How does an antibody grip a surface that is partly greasy, partly charged and partly loop backbone? That is the problem posed by this site on CadC, a bacterial transcriptional regulator of cadmium resistance, where a helical stretch rich in alanine and leucine adjoins an arginine-bearing loop.

Target sequence: MPISEYELVMKAVGDGTRARILKLLENGELCVSDIRKVLFLGQSTVSQHLSLLRKAGLVDIRRQGRRSVYSLTACRSNRYAAPMLALLLGWLGDDSRVRADRRRLARLAKAGGSAPARPTDG

Starting antibody Fv: VH: EVQLVESGGGLVQPGGSLRLSCAASGFTLSSYYMHWVRQAPGKGLEWVASINSNDGSTSYADSVKGRFTISADTSKNTAYLQMNSLRAEDTAVYYCARGLGTTPSSSKEYIGFLYWGQGTLVTVSS VL: DIQMTQSPSSLSASVGDRVTITCRASQSILFYLAWYQQKPGKAPKLLIYSASKLQSGVPSRFSGSRSGTDFTLTISSLQPEDFATYYCQQDLSGELVTFGQGTKVEIK

Modelled complex:
């Protein structure tokens, strides 16, 4: 049902916090712990946002030991997800909150808190 | 073992019709986008058409819209390209290729066109 | 439509040279790009997917990278078997696919 897939994607990206999560994931996969540190949110709040993003087909999950790590989707379970993620790459880069999030993520990487950027971000 | 085998190519006059087949084995056709890609002699690759037989959606290059029809028969695990109103510029080797997976199990990661057939030659000449 | 502009159209290099081929997308495609190698009389062979990931069985001298809408295939030390034509491909939608024009790599 194309209209249902459209609705899931649009509702998921229409939230400012979920948009910030997607912009963070452009630099590679992250676990819930890193995302909550960058956004100053509780674990349950971040998990709820990630669940909505996953239901919309915007993010993928994999296990890394005891941790779940999230990445921008490599699958096509929702036909509108990849095009939306590509548009977002060109958007919000000049937003002050997005820039602050990226700086905090970079600080965590220096302290050994997050993985390096994904190879595909090159 | 994943295999794609094209057939149905040949010599045809301008304005004629031809139907190409892409027989797939080693995977379920509806779990992947299927594509036709052509290559004119001495030229580069040109994408022609795609089908998602899971939901029936199709897409076509502008150069073939209205003349070519991609289809699939999931019971035979075979994709087809019906080519009508053929022109000299349609002369090419036609490949079928397996694209992006359409289900969670078939699309864990985008991997491009990993599997191609060996191609079938279509010559459009008077 | 998303256009893929590939350059150069051809190049000559010696065994051992570092070879660089580029593609530019006309709009953002994130990492949904692949590189293929094609030898005369054969179907294309996938080398790189997701812009920078090496397909299984492909030698490590091949690598891919992305900077915005600019994508690069690099062969760090050209070998005789690398004489071929190379294509980039965007597959952002999974439905509408575009190939670059191709780059023929010739050994001097």
């Amino acid at each position: 049902m194309p209209i249902s897939e459209y609705e899931l994607v649009m509702k998921a990206v229409g939230d400012g916090t979920r948009a910030r999560i997607l912009k963070l994931l452009e630099n590679g996969e992250l676990c819930v712990s890193d995302i909550r540190k960058v956004l100053f949110l509780g674990q349950s709040t971040v998990s709820q946002h990630l669940s909505l993003l996953r239901k919309a087909g915007l993010v993928d999950i994999r296990r890394q030991g005891r941790r779940s790590v999230y990445s921008l989707t490599a699958c096509r379970s929702n036909r509108y997800a990849a095009p939306m993620l590509a548009l977002l790459l060109g958007w919000l880069g000049d937003d002050s909150r997005v820039r602050a999030d990226r700086r905090r993520l970079a600080r965590l990487a220096k302290a050994g808190g997050s993985a390096p950027a994904r190879p595909t971000d090159g | 073992e994943v295999q794609l085998v094209e057939s149905g190519g040949g010599l045809v006059q301008p304005g004629g019709s031809l139907r190409l087949s892409c027989a797939a084995s080693g995977f379920t056709l509806s779990s992947y986008y299927m594509h036709w890609v052509r290559q004119a002699p001495g030229k580069g690759l040109e994408w022609v058409a795609s089908i998602n037989s899971n939901d029936g959606s199709t897409s076509y290059a502008d150069s073939v819209k209205g003349r070519f029809t991609i289809s699939a028969d999931t019971s035979k695990n075979t994709a087809y390209l019906q080519m009508n109103s053929l022109r000299a510029e349609d002369t090419a080797v036609y490949y079928c290729a397996r694209g992006l997976g359409t289900t969670p199990s078939s699309s864990k990661e985008y991997i491009g066109f990993l599997y191609w057939g060996q191609g079938t030659l279509v010559t459009v000449s008077s | 439509d998303i256009q893929m502009t590939q350059s150069p159209s051809s190049l000559s290099a010696s065994v051992g040279d570092r070879v660089t081929i580029t593609c530019r997308a006309s709009q953002s495609i994130l990492f949904y790009l692949a590189w293929y190698q094609q030898k005369p009389g054969k179907a294309p062979k996938l080398l790189i997917y997701s812009a920078s990931k090496l397909q299984s069985g492909v030698p490590s001298r091949f690598s891919g990278s992305r900077s915005g809408t600019d994508f690069t295939l690099t062969i760090s030390s050209l070998q005789p078997e690398d004489f071929a034509t190379y294509y980039c491909q965007q597959d952002l939608s999974g439905e509408l696919v575009t190939f670059g024009q191709g780059t023929k790599v010739e050994i001097k």

HC and LC mark the antibody's heavy and light chains, each numbered sequentially; residues without a chain label belong to CadC. All structures and outcomes here come from computation, with nothing measured in the lab.

## HC Asp55 to Gly

What happens when HC Asp55, in CDR-H2, becomes Gly? The swap is predicted to be very harmful. The aspartate forms a salt bridge with Arg79, which glycine cannot replace. That loss may contribute, but the mutant's placement is too uncertain to tell.

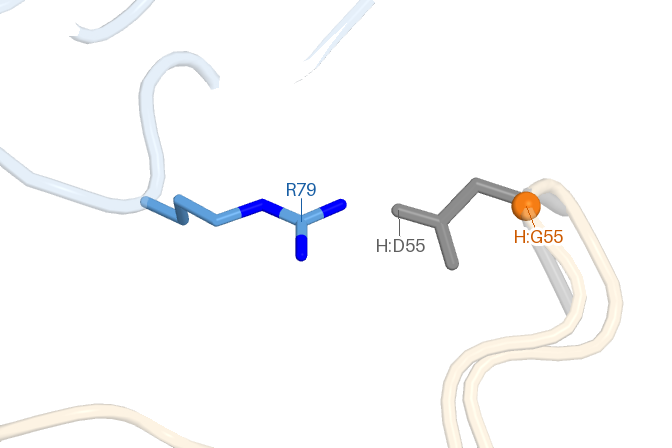
HC Asp55 to Gly near Arg79, overlaid on the parent's pose, with the old side chain gray, the new residue orange and the target blue. These views use one predicted model apiece and draw its polar contacts as dashes; the text follows the consensus of the predictions, so the two can differ.

## LC Glu95 to Leu

Does changing LC Glu95 to Leu, in CDR-L3, matter? It is predicted to be harmless, though no gain. The glutamate also pairs with Arg79, while leucine finds no lasting contact, so this bridge looks dispensable. The parent sequence stays as it is.

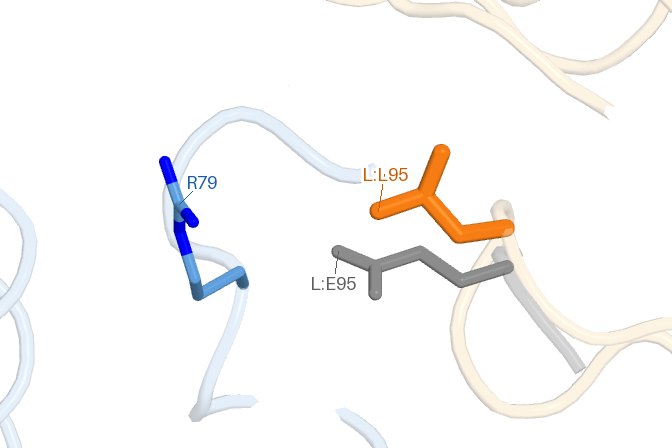
LC Glu95 to Leu, beside Arg79.

## HC Asp55 to Trp

How about a large aromatic, HC Asp55 to Trp? This mutant is less likely to bind, by the model. Tryptophan rests against Arg79, but that contact apparently falls short of the charge pairing it replaces.

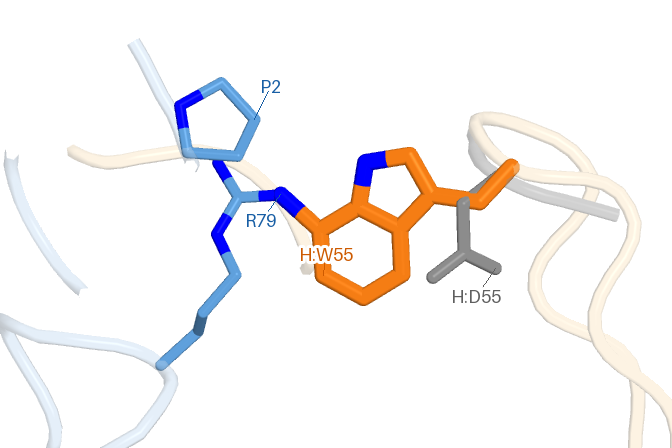
HC Asp55 to Trp with Pro2 and Arg79, the parent overlaid on the mutant's pose.

## HC Ser107, LC Ile29 and LC Tyr32

What comes of combining HC Ser107 to Leu, LC Ile29 to Met and LC Tyr32 to Val? The set is computed to be strongly unfavorable. In the parent, the CDR-H3 serine lies against Cys75. In CDR-L1, the isoleucine grazes Ala86, while the tyrosine hydrogen-bonds to the Thr73 backbone and leans on Ala82. No reliable complex emerges for the mutant, and no swap can be singled out.

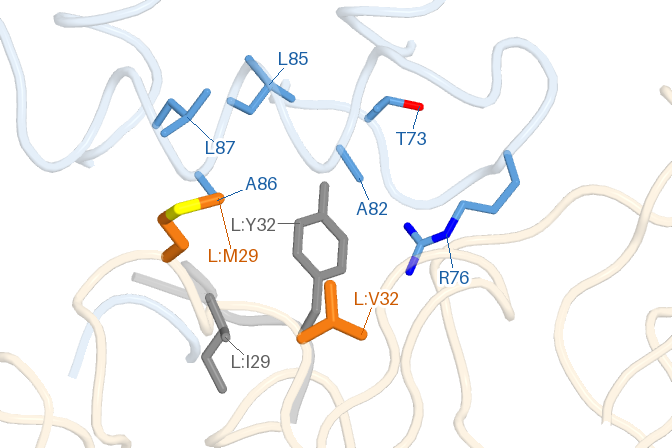
LC Tyr32 to Val and LC Ile29 to Met on the parent's pose, near Thr73, Ala82 and Ala86.

## LC Ser93 to Tyr

Is there room in CDR-L3 for LC Ser93 to Tyr? Yes, the swap is predicted to be helpful. Serine only brushes Arg76, whereas tyrosine settles against Pro83, and HC Ser107 gains contact with Arg76. Aromatic rings pair well with proline, a plausible source of the gain. This mutant becomes the parent sequence.

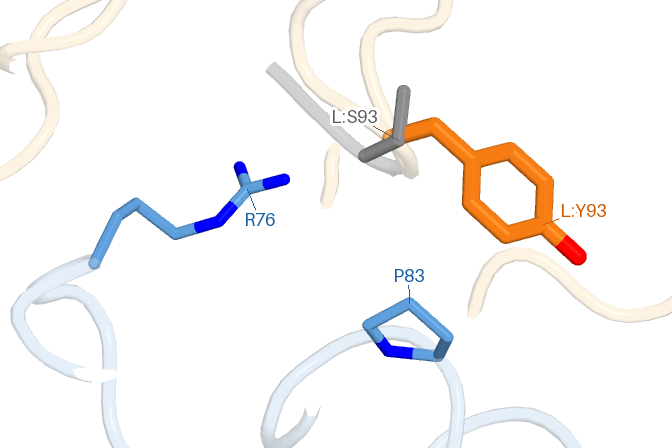
LC Ser93 to Tyr, with Arg76 and Pro83.

## LC Tyr32 to Met

Can a flexible side chain stand in for a ring, as in LC Tyr32 to Met? By the model, binding becomes far less likely. In this parent, tyrosine contacts Arg76 and Ala82 while hydrogen-bonding to the Thr73 backbone. The mutant cannot be placed with confidence, perhaps because methionine offers neither the flat ring nor the hydroxyl.

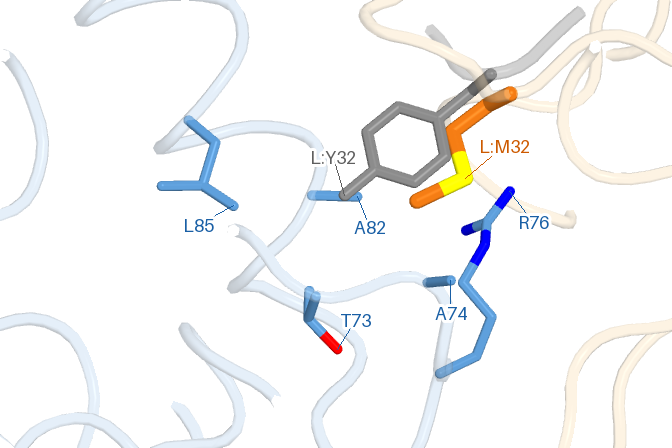
LC Tyr32 to Met, among Thr73, Arg76 and Ala82.

## HC Asp55, HC Lys108 and LC Tyr32

What if HC Asp55 to Ser, HC Lys108 to Leu and LC Tyr32 to Trp arrive together? The combination is predicted to be very harmful. It removes the aspartate paired with Arg79, a CDR-H3 lysine that skims Cys75, and the tyrosine bonded to Thr73. The new binding geometry is unresolved, though the earlier single swaps make HC 55 and LC 32 both suspects.

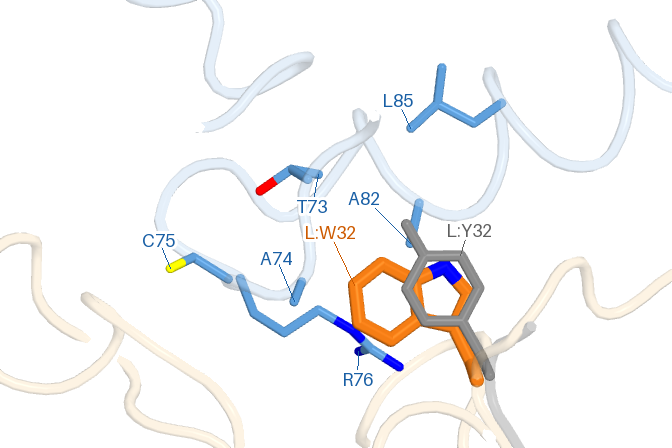
LC Tyr32 to Trp, with Thr73, Arg76 and Ala82.

## HC Asn52, LC Leu30 and LC Ser52

How do HC Asn52 to His, LC Leu30 to His and LC Ser52 to Leu fare? Together they are computed to be unfavorable. The CDR-H2 histidine hydrogen-bonds to Arg79, where asparagine has no steady partner, and the CDR-L2 swap trades contact with Asp121 for Pro119. The CDR-L1 histidine keeps Leu72, Leu85 and Leu89 but loses Ala86. A polar ring may suit that greasy patch poorly, although this mutant cannot isolate the cause.

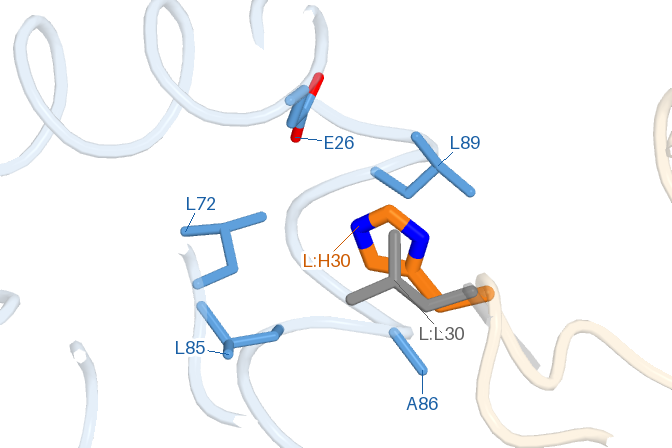
LC Leu30 to His, among Leu72, Leu85, Ala86 and Leu89.

## LC Ser50 to Thr

Does an extra methyl group in CDR-L2, from LC Ser50 to Thr, register? The swap is computed to be neutral and is not kept. Either residue only just reaches Ala74.

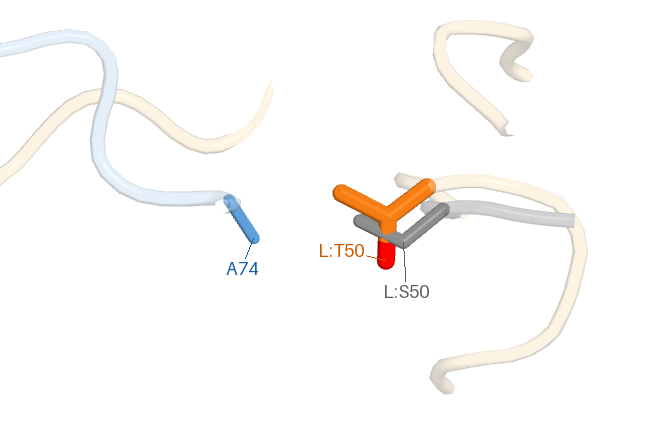
LC Ser50 to Thr, next to Ala74.

## HC Gly101 to Tyr

What does HC Gly101 to Tyr do in CDR-H3? It makes binding more likely, by the model, and joins the parent sequence. Direct contact does not explain this: glycine grazes Arg76, and tyrosine holds on to nothing in CadC.

The loop may instead be reshaped. HC Pro104 now meets Ser77, HC Ser105 forms a backbone-to-backbone hydrogen bond with it, and HC Glu109 lies against Ala74. Meanwhile HC Ser107 leaves Arg76, and the bridge from HC Asp55 to Arg79 disappears.

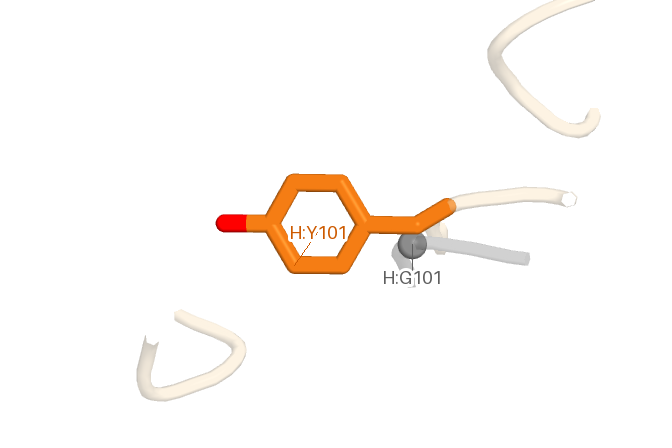
HC Gly101 to Tyr, with no target residue near enough to draw.

## HC Leu100 to Gly

And next door, HC Leu100 to Gly? This swap is predicted to be harmful. Leucine sits against Arg76, probably along its hydrocarbon stem, and glycine gives that up. Contacts with Ser77, Leu72 and Leu89 are lost elsewhere, and the return of the HC Asp55 salt bridge does not compensate.

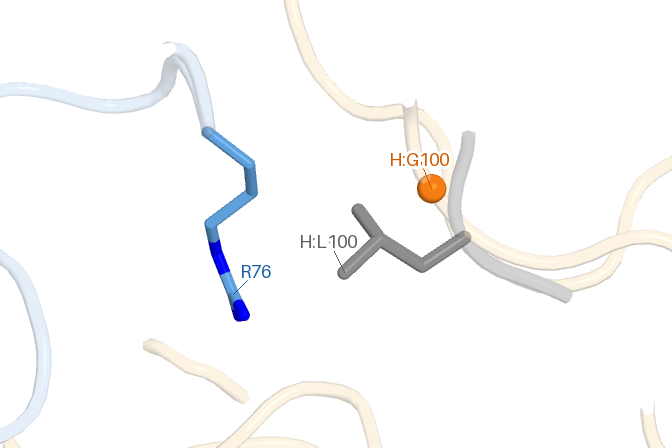
HC Leu100 to Gly, beside Arg76.

## HC Glu109 to Phe

How does CDR-H3 take HC Glu109 to Phe? The result is computed to be strongly unfavorable. Both side chains touch Ala74, but HC Ser105 loses its bond to Ser77, HC Tyr110 leaves Arg76 and LC Ser28 leaves Leu89. The bulky ring may push the interface out of register.

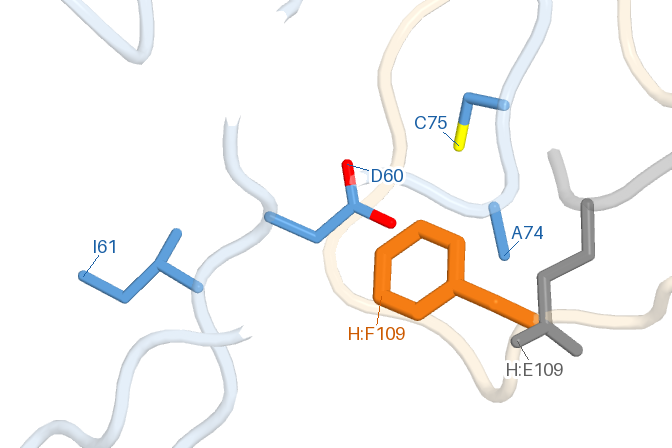
HC Glu109 to Phe, near Asp60, Ala74 and Cys75.

## HC Pro104, HC Ser107 and LC Gly94

What follows from HC Pro104 to Asp, HC Ser107 to Arg and LC Gly94 to Leu? The trio is computed to be favorable and is carried forward. In CDR-L3, leucine presses against Arg76, which glycine hardly reaches. In CDR-H3, arginine replaces a faint Cys75 contact with packing and a backbone hydrogen bond at Arg54, despite their like charges. Aspartate merely brushes Ser77, where proline contacts both Ser77 and Arg79.

Backbone bonds from HC Ser105 and LC Leu92 are lost, and HC Glu109 nears the similarly charged Asp60. The new contacts presumably outweigh these costs, but no single swap can claim the credit.

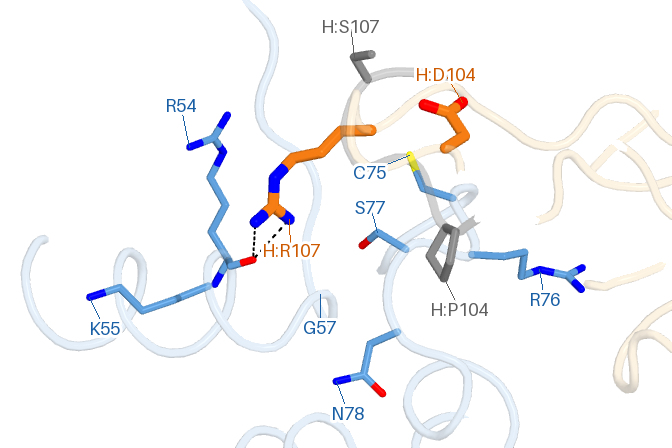
HC Pro104 to Asp and HC Ser107 to Arg, with Arg54, Cys75 and Ser77.

## LC Asp91 to Tyr

Does CDR-L3 accommodate LC Asp91 to Tyr? The mutant is less likely to bind, by the model. The backbone hydrogen bond to Arg76 survives and LC Leu92 regains its own, but the salt bridge to Arg76 is gone, suggesting that the charge matters.

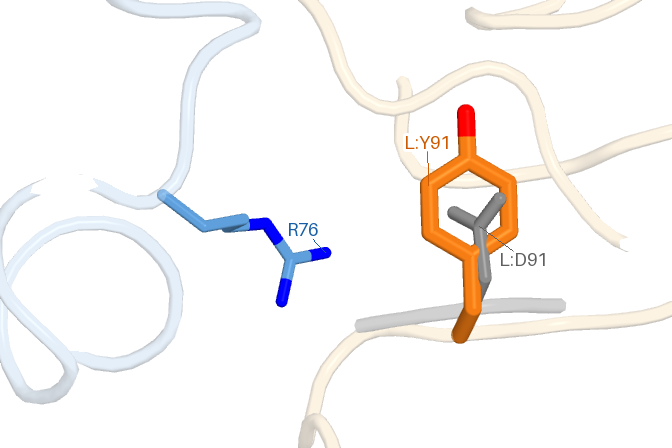
LC Asp91 to Tyr, beside Arg76.

## What CadC asks of a binder

The best design carries HC Tyr101, HC Asp104, HC Arg107, LC Tyr93 and LC Leu94, and is predicted to be far more likely to bind than the start, with a confidently modelled interface.

Final sequence: VH: EVQLVESGGGLVQPGGSLRLSCAASGFTLSSYYMHWVRQAPGKGLEWVASINSNDGSTSYADSVKGRFTISADTSKNTAYLQMNSLRAEDTAVYYCARGLYTTDSSRKEYIGFLYWGQGTLVTVSS VL: DIQMTQSPSSLSASVGDRVTITCRASQSILFYLAWYQQKPGKAPKLLIYSASKLQSGVPSRFSGSRSGTDFTLTISSLQPEDFATYYCQQDLYLELVTFGQGTKVEIK

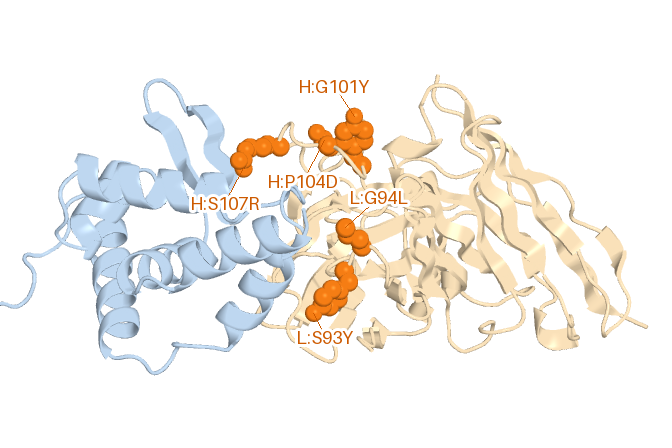
The final complex, with CadC pale blue, the antibody pale orange and the changed side chains as orange spheres.

The predictions favor surrounding Arg76 with a negative charge from LC Asp91 and nonpolar or aromatic surfaces from HC Leu100, HC Tyr110 and LC Leu94. They favor hydrogen bonds to the loop backbone, from HC Tyr110 to Ala74 and from LC Tyr32 to Thr73; every mutant lacking the latter tyrosine fares far worse. The helical patch appears to want hydrophobic partners, with leucines at LC 30 and LC 92 and an aromatic at LC 93 over Pro83. Tyrosine at HC 101 helps, probably indirectly.

The predictions discourage trimming HC Leu100, placing phenylalanine at HC 109 and, less certainly, putting a polar residue at LC 30. Salt bridges need judging individually: LC Asp91 looks worth keeping, LC Glu95 looks optional, and replacing HC Asp55 is costly in the starting design even though its bridge is absent from the final one.